Side-chain chemistry of a minibinder against adenylate kinase

A site that mixes charged side chains, nonpolar patches and exposed backbone poses a difficult chemical problem: a binder must cover the nonpolar surface while compensating the polar groups it strips of water. Adenylate kinase from Nocardia farcinica presented such a site to a helical minibinder of 94 residues. All structures and binding outcomes described here were computed rather than measured.

Target sequence: MRVVLLGPPGAGKGTQAVLLSEKLGVPHISTGDLFRANISQQTPLGREAQKYMDAGDLVPSDVTNRMVEARVNEPDAANGFVLDGYPRTVDQADALEKILGDMNSKLDAVLCFVVPEDTVVERMLARGRNDDTEDVIRNRMRVYREETEPLLDHYDGLVVTVDGVGEVDEVNERALRALGR

Starting binder sequence: MSERERLEERYERAAERFLRDLSRLTALDLAEATLAYGGGDKETAERILERFFAELADTNPRFLDYLRRLGYLGDPEKIKRLIQNLIEIFYGDR

Co-folded model of the target and the binder:
């Protein structure tokens, strides 16, 4: 099973990625782990990423796409994966489709964790961040929706929504049920 | 222990490891922990790291040496972009 995870700030997406990968018996692939592994091992891609980071520049999507390509082609990912933090743009989603297509494969689902805006606002105000107002927090949620909406449209027919409110195990059970498990 | 307390503890451990090792790998771990502690919000995580790095620049000679080796010393805009790029690597929920 090949799954992509999407979710707003505070949804616990990374925690759910680990739990889902364990229950599905496939690797959890995260953007952060890809960068750490390539930098630690000093691969050509890791050295390229370091050059951008040291210069204070964003790492181009081409570098990230190539890291994902290498990772999903490893033997332990032959039966699927849980992909976390990628894709983040439609261009990256197109790249992923080509990568999987070259493997005669495709995504099975895009799991989108949903947390109501009012819940996010309540949580963020309760944290005691004195720089954040309700208006600032709602604007950040608007930005999240605007950035994610093109991906949801791109993946129409694959998107499965999961209520992200609740205890870790409760949310995990909902996610597994959403995947038919 | 509450979710917030767990995330704060994770952030504190990542900050301690960064101070001990001062490397790209511990900076990545710190950025990830900071983003989680900030509720997945990019701007919140950036402000937390900006404050942390500012405190280190005032108090920690090893951190200044680290910035010097990277070519960042005396360039506050480059340091700001470093923080933004570190957070961007882990910003996966939008």
């Amino acid at each position: 099973m090949r799954v992509v995870l999407l979710g707003p700030p505070g949804a616990g997406k990374g925690t759910q990625a680990v739990l889902l990968s364990e229950k599905l018996g496939v690797p959890h692939i995260s953007t952060g782990d890809l960068f750490r592994a390539n930098i630690s091992q000093q691969t050509p891609l890791g050295r390229e990423a370091q050059k951008y980071m040291d210069a204070g520049d964003l790492v181009p999507s081409d570098v990230t796409n190539r890291m994902v390509e290498a990772r999903v082609n490893e033997p332990d990912a032959a039966n699927g994966f849980v992909l976390d933090g990628y894709p983040r743009t439609v261009d990256q989603a197109d790249a992923l489709e080509k990568i999987l297509g070259d493997m005669n494969s495709k995504l099975d689902a895009v799991l989108c964790f949903v947390v109501p805006e009012d819940t996010v606002v309540e949580r963020m105000l309760a944290r005691g961040r004195n720089d954040d107002t309700e208006d600032v927090i709602r604007n950040r949620m608007r930005v999240y929706r605007e950035e994610t909406e093109p991906l949801l449209d791109h993946y129409d027919g694959l998107v499965v929504t999961v209520d992200g409110v609740g205890e870790v195990d409760e949310v995990n059970e909902r996610a597994l049920r959403a995947l038919g498990r | 222990m509450s979710e917030r307390e767990r995330l704060e503890e994770r952030y504190e451990r990542a900050a301690e490891r960064f101070l001990r090792d001062l490397s790209r790998l511990t900076a990545l771990d710190l950025a990830e922990a900071t983003l989680a502690y900030g509720g997945g919000d990019k701007e919140t995580a950036e402000r937390i790291l900006e404050r942390f790095f500012a405190e280190l620049a005032d108090t920690n000679p090893r951190f200044l040496d680290y910035l010097r080796r990277l070519g960042y010393l005396g360039d506050p805009e480059k340091i700001k972009r470093l923080i933004q790029n570190l957070i961007e690597i882990f910003y996966g929920d939008r």

Trial 1. When G38Q was applied to the binder, predicted binding fell sharply, and the edit was dropped. Binder G38, in helix 2, had only grazed target R127, whereas the glutamine variant could not be placed reliably. A long side chain may have lacked room there.

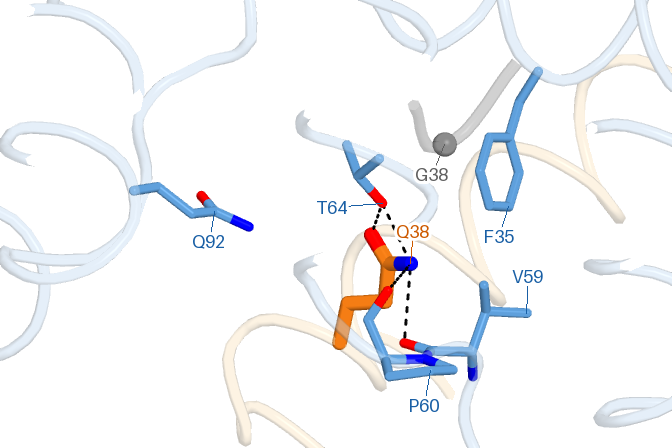
G38Q with the old binder overlaid on the new pose, showing the old residue in gray, the new in orange, and target F35, V59, P60, T64 and Q92 in blue. Only one of the repeated predictions is pictured each time, with dashes for its possible hydrogen bonds; the text follows the consensus of the predictions, so the two can differ.

Trial 2. In modelled binding, the G39F variant was severely impaired and was discarded. Binder G39, in the loop after helix 2, had lightly touched target P9, G10 and R127; with phenylalanine, no dependable pose emerged. The turn plausibly needed the small size or backbone freedom of glycine.

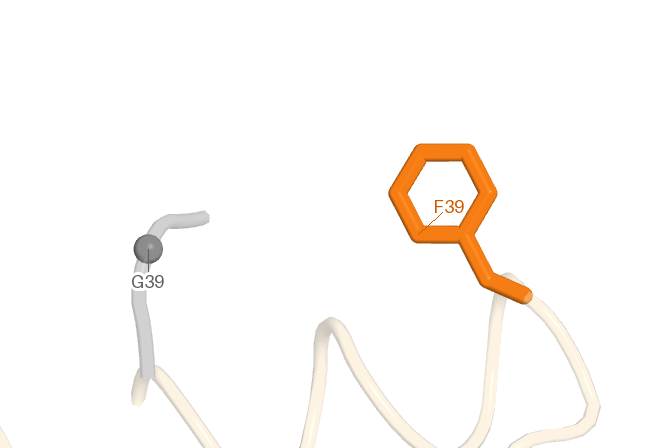
G39F, with the old binder overlaid on the new pose and no target residue near enough to draw.

Trial 3. The sequence containing I89F was predicted to bind about as tightly as the starting design, which was retained. In helix 5, binder I89 had rested against target F35 and M53. Phenylalanine kept these partners, reached target V59 and added backbone hydrogen bonds with G32 and R88, while binder Y91 lost its bond to target E147. The patch apparently accommodated a larger hydrophobe without rewarding it.

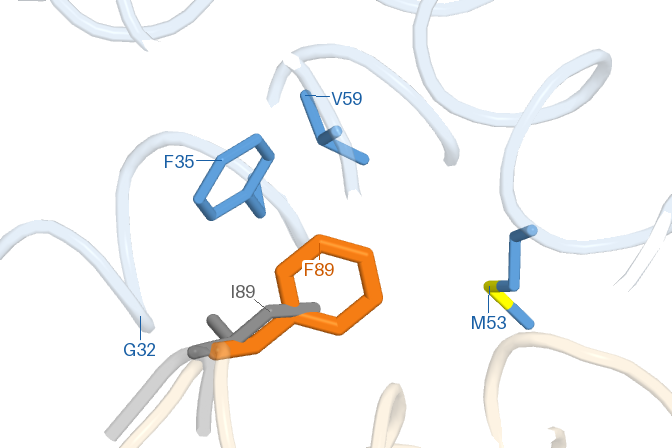
I89F beside target G32, F35, M53 and V59.

Trial 4. The binder bearing R47K and F90Q underperformed the running best in the predictions and was set aside. Binder R47, in helix 3, had paired with target D131 near the like-charged R140, and binder F90, in helix 5, had covered target G32 and R36. The variant's placement was uncertain. Losing either the aromatic face or arginine's broad charged group could have been responsible.

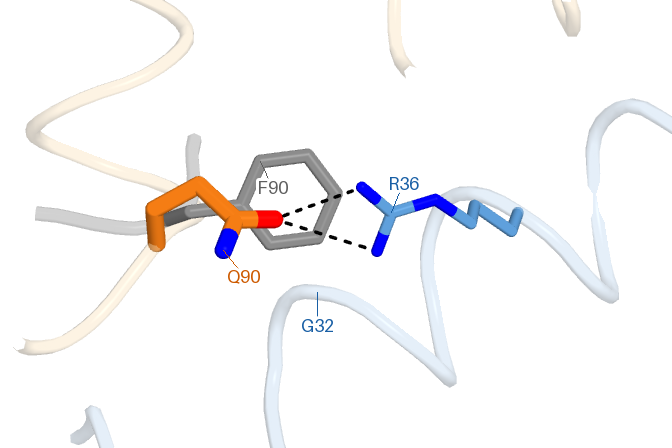
F90Q beside target G32 and R36.

Trial 5. With L25T and E88D applied, predicted binding stayed roughly flat, and neither was kept. Binder L25, in helix 2, had lain against target I39 and S40; threonine merely brushed S40. In helix 5, the shorter binder D88 lost target L58 but preserved the salt bridge and backbone hydrogen bond to target R88. The pose shifted, and new contacts, including a salt bridge from binder E3 to target R127, may have offset the losses.

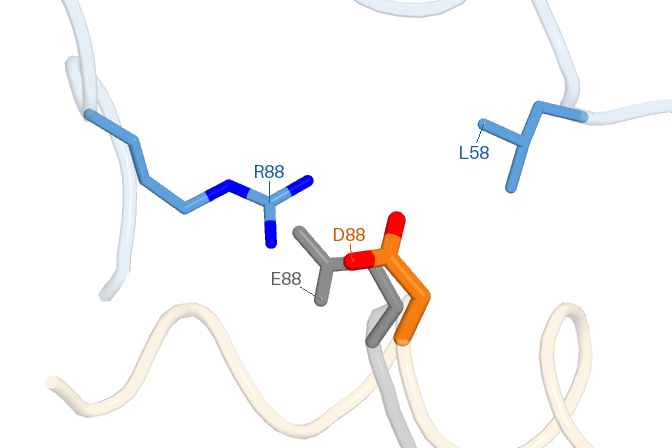
E88D beside target L58 and R88.

Trial 6. In computed binding, the variant with E43Y and D93T was essentially unchanged and was not adopted. Binder position 43, in helix 3, previously without a steady partner, now leaned on target R140. In the terminal loop, binder position 93 exchanged target K13 for R88 and Q92, hydrogen bonding to the arginine. The pose moved and binder D29 lost its salt bridge to target R36, perhaps cancelling these gains.

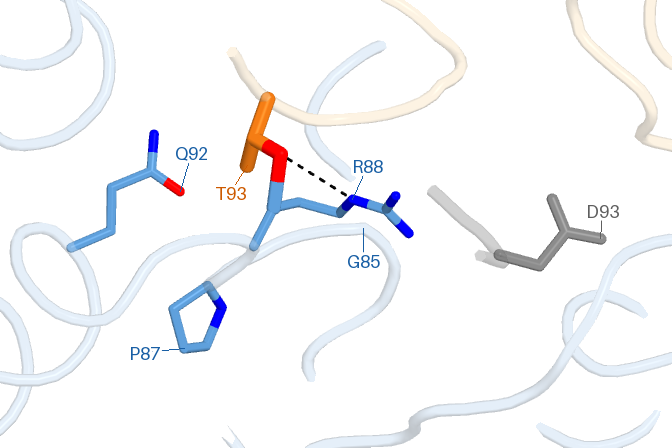
D93T beside target G85, P87, R88 and Q92, with the old binder overlaid on the new pose.

Trial 7. The sequence containing G38A and R94Q was predicted to bind more tightly and became the running best. Binder position 38 traded a glancing contact with target R127 for equally faint ones with R129 and D132. The binder's last residue, formerly skimming target G7, P8 and P9, now had no steady partner. These contacts did not explain the gain. Alanine may have steadied helix 2, or removing a positive charge may have suited this arginine-rich site.

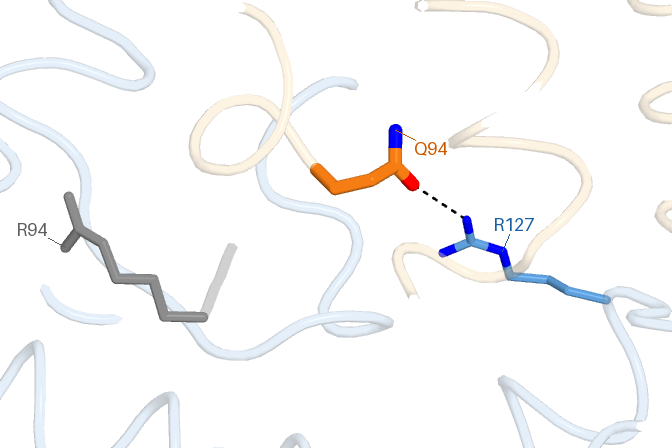
R94Q and target R127, with the old binder overlaid on the new pose.

Trial 8. The binder bearing L28M and D93Q outperformed the running best in the calculations and replaced it. In helix 2, binder L28 had by now only skirted target R36, I39 and M53, whereas flexible methionine settled against F35, R36 and I39. Binder D93 had touched target T31 and hydrogen bonded to the G32 backbone; glutamine bonded to both backbones and met target D84. Closer packing and a neutral amide beside an acid were both plausible contributors.

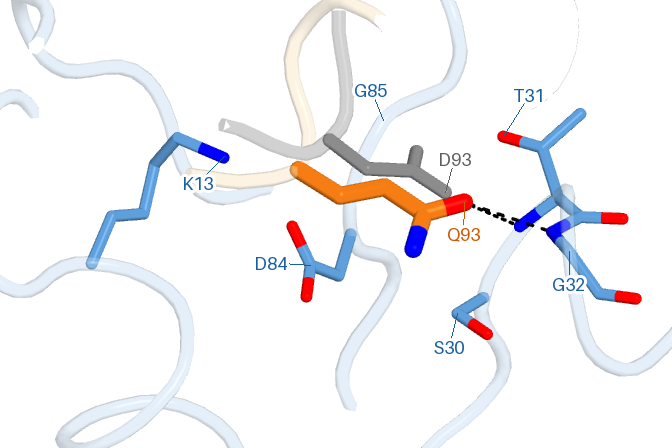
D93Q among target K13, S30, T31, G32, D84 and G85.

Trial 9. When E88D and Y91K were applied, predicted binding went down, and both were dropped. Binder D88 retained glutamate's contacts with target L58 and R88. In the terminal loop, binder Y91 had hydrogen bonded to target E147 and, through its backbone, to R88; lysine instead formed a salt bridge with E147. Binder D41 and T44 also lost polar links to target R140. The tolerance of E88D in trial 5 cast suspicion on lysine, although neither edit was tested alone.

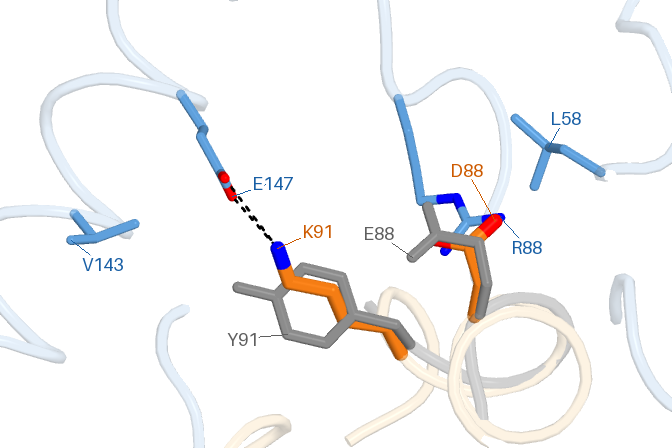
E88D and Y91K beside target L58, R88, V143 and E147.

Trial 10. In predicted binding, the variant with E88Q and Q93D was about level, so the running best stood. Binder Q88 gave up the salt bridge to target R88 but kept the backbone bond and its contact with target L58. Binder D93 held the target G32 backbone, lost T31 and brought like charge near D84. The absence of a penalty, possibly owing to new contacts elsewhere, cautioned against crediting trial 8 to glutamine alone.

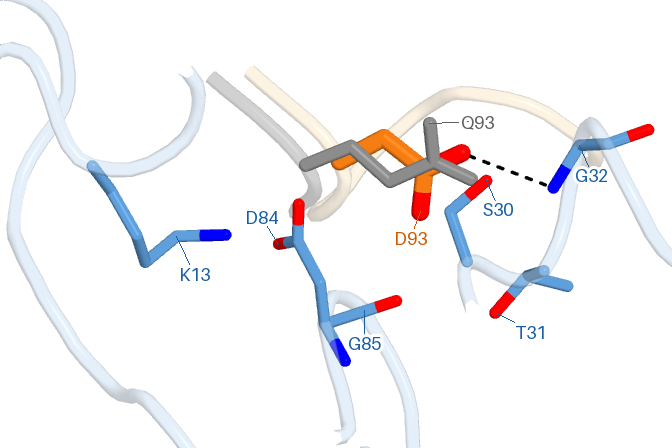
Q93D among target K13, S30, T31, G32, D84 and G85.

Trial 11. The sequence containing R24I bound more tightly in the model and was carried forward. Binder R24, in helix 2, had touched target Q50 and formed a salt bridge with D54. Isoleucine kept Q50 and reached target M53, while binder N85 gained contact with that methionine and a hydrogen bond to the target V59 backbone. Covering nonpolar surface was probably worth more here than an ion pair competing with water.

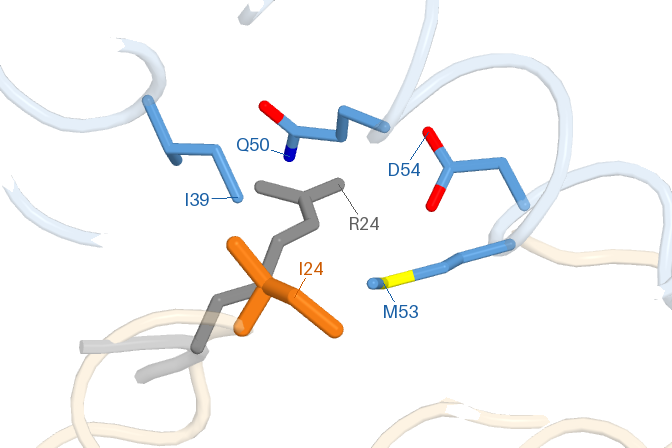
R24I beside target I39, Q50, M53 and D54.

Trial 12. The binder bearing R4H and Y72L was computed to perform like the running best and was not kept. In helix 1, binder R4 had engaged target G128, R129 and N130; histidine lay against R127 and R129 and bonded to the R127 backbone. Binder loop residue Y72 had bonded to the target M53 backbone and covered D54 and G56, a stretch that leucine scarcely reached. A restored salt bridge between binder D41 and target R140 may have compensated.

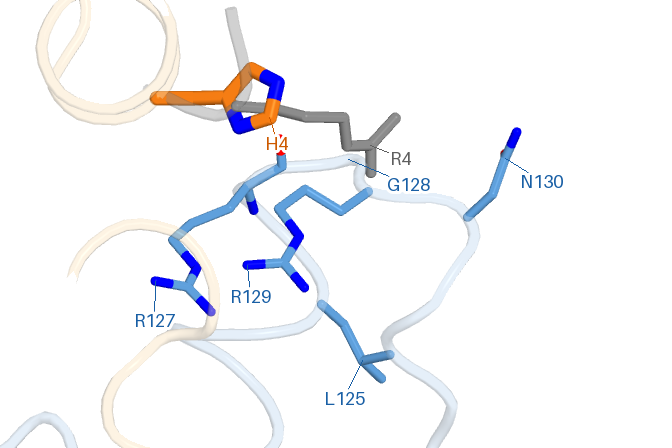
R4H beside target L125, R127, G128, R129 and N130.

Trial 13. With T44E and Y72M applied, predicted binding rose slightly, and both were retained. Binder T44, in helix 3, no longer had a steady partner; glutamate formed a salt bridge with target R129, though near the like-charged D131. Binder M72 kept only target D54 among tyrosine's partners. Elsewhere, binder D41 again paired with target R140, and binder L82 met target M53. Attraction tempered by repulsion would fit the small gain, but the edits were not separated.

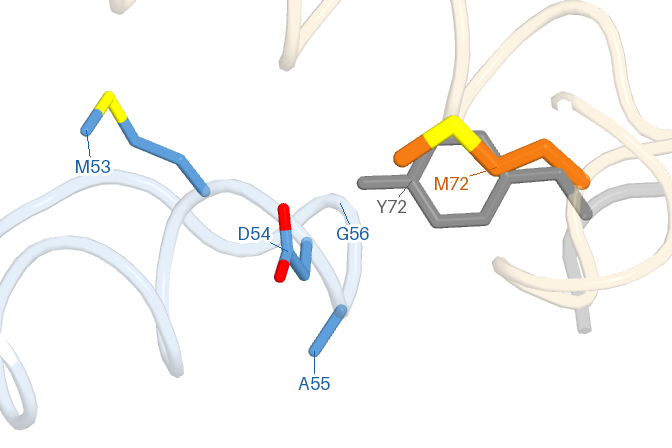
Y72M beside target M53, D54, A55 and G56.

Trial 14. In modelled binding, the variant with E88Q and I89N was greatly impaired and was rejected. Binder Q88 again forfeited the salt bridge to target R88. Binder N89 kept target F35 but lost M53 and a backbone hydrogen bond to T31. Since E88Q had been tolerated in trial 10, a polar amide on the hydrophobic patch was the likelier, though unproven, cause.

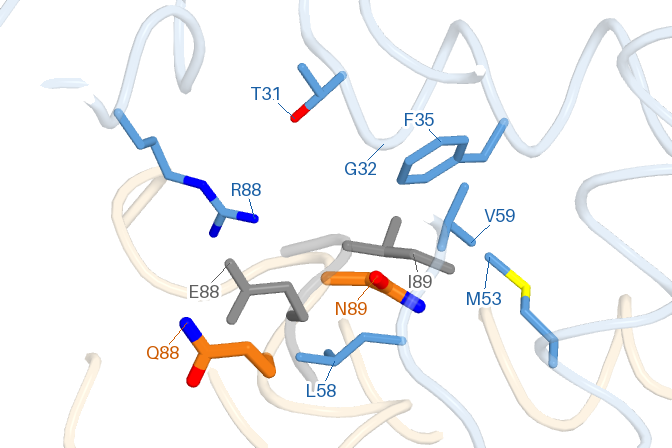
I89N and E88Q among target T31, G32, F35, M53, L58, V59 and R88.

The best design overall came from trial 13. It carried R24I, L28M, G38A, T44E, Y72M, D93Q and R94Q, and was predicted, with a confidently modelled interface, to bind far better than the starting design.

Final binder sequence: MSERERLEERYERAAERFLRDLSILTAMDLAEATLAYAGGDKEEAERILERFFAELADTNPRFLDYLRRLGMLGDPEKIKRLIQNLIEIFYGQQ

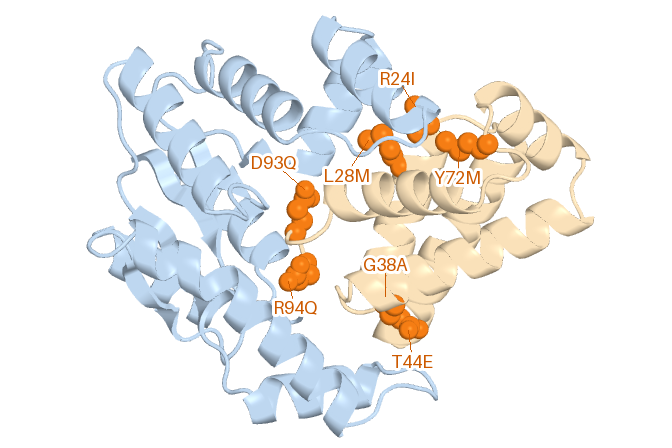
The final complex, with the target in pale blue, the binder in pale orange and side chains differing from the start as orange spheres.

The predictions favored a hydrophobic center, with binder I24, L25, M28, L82, I89 and F90 covering the surface around target F35, R36, I39 and M53. Isoleucine at binder position 24 was the only gain isolated by a single edit, and position 89 accepted isoleucine or phenylalanine. Around this center, the favored design met target arginines with acids: binder D29 and E32 with R36, E3 with R127, E44 with R129, D41 with R140, and E88 with R88, although the last pair appeared dispensable. Binder R81, N85 and Q93 supplied hydrogen bonds to exposed target backbone, and binder Y91 bonded to target E147.

The predictions also favored small residues at binder positions 38 and 39, where glutamine and phenylalanine, respectively, fared very poorly. More tentatively, because the evidence came from paired edits, they argued against polar amides at binder positions 89 and 90 and against lysine at 91.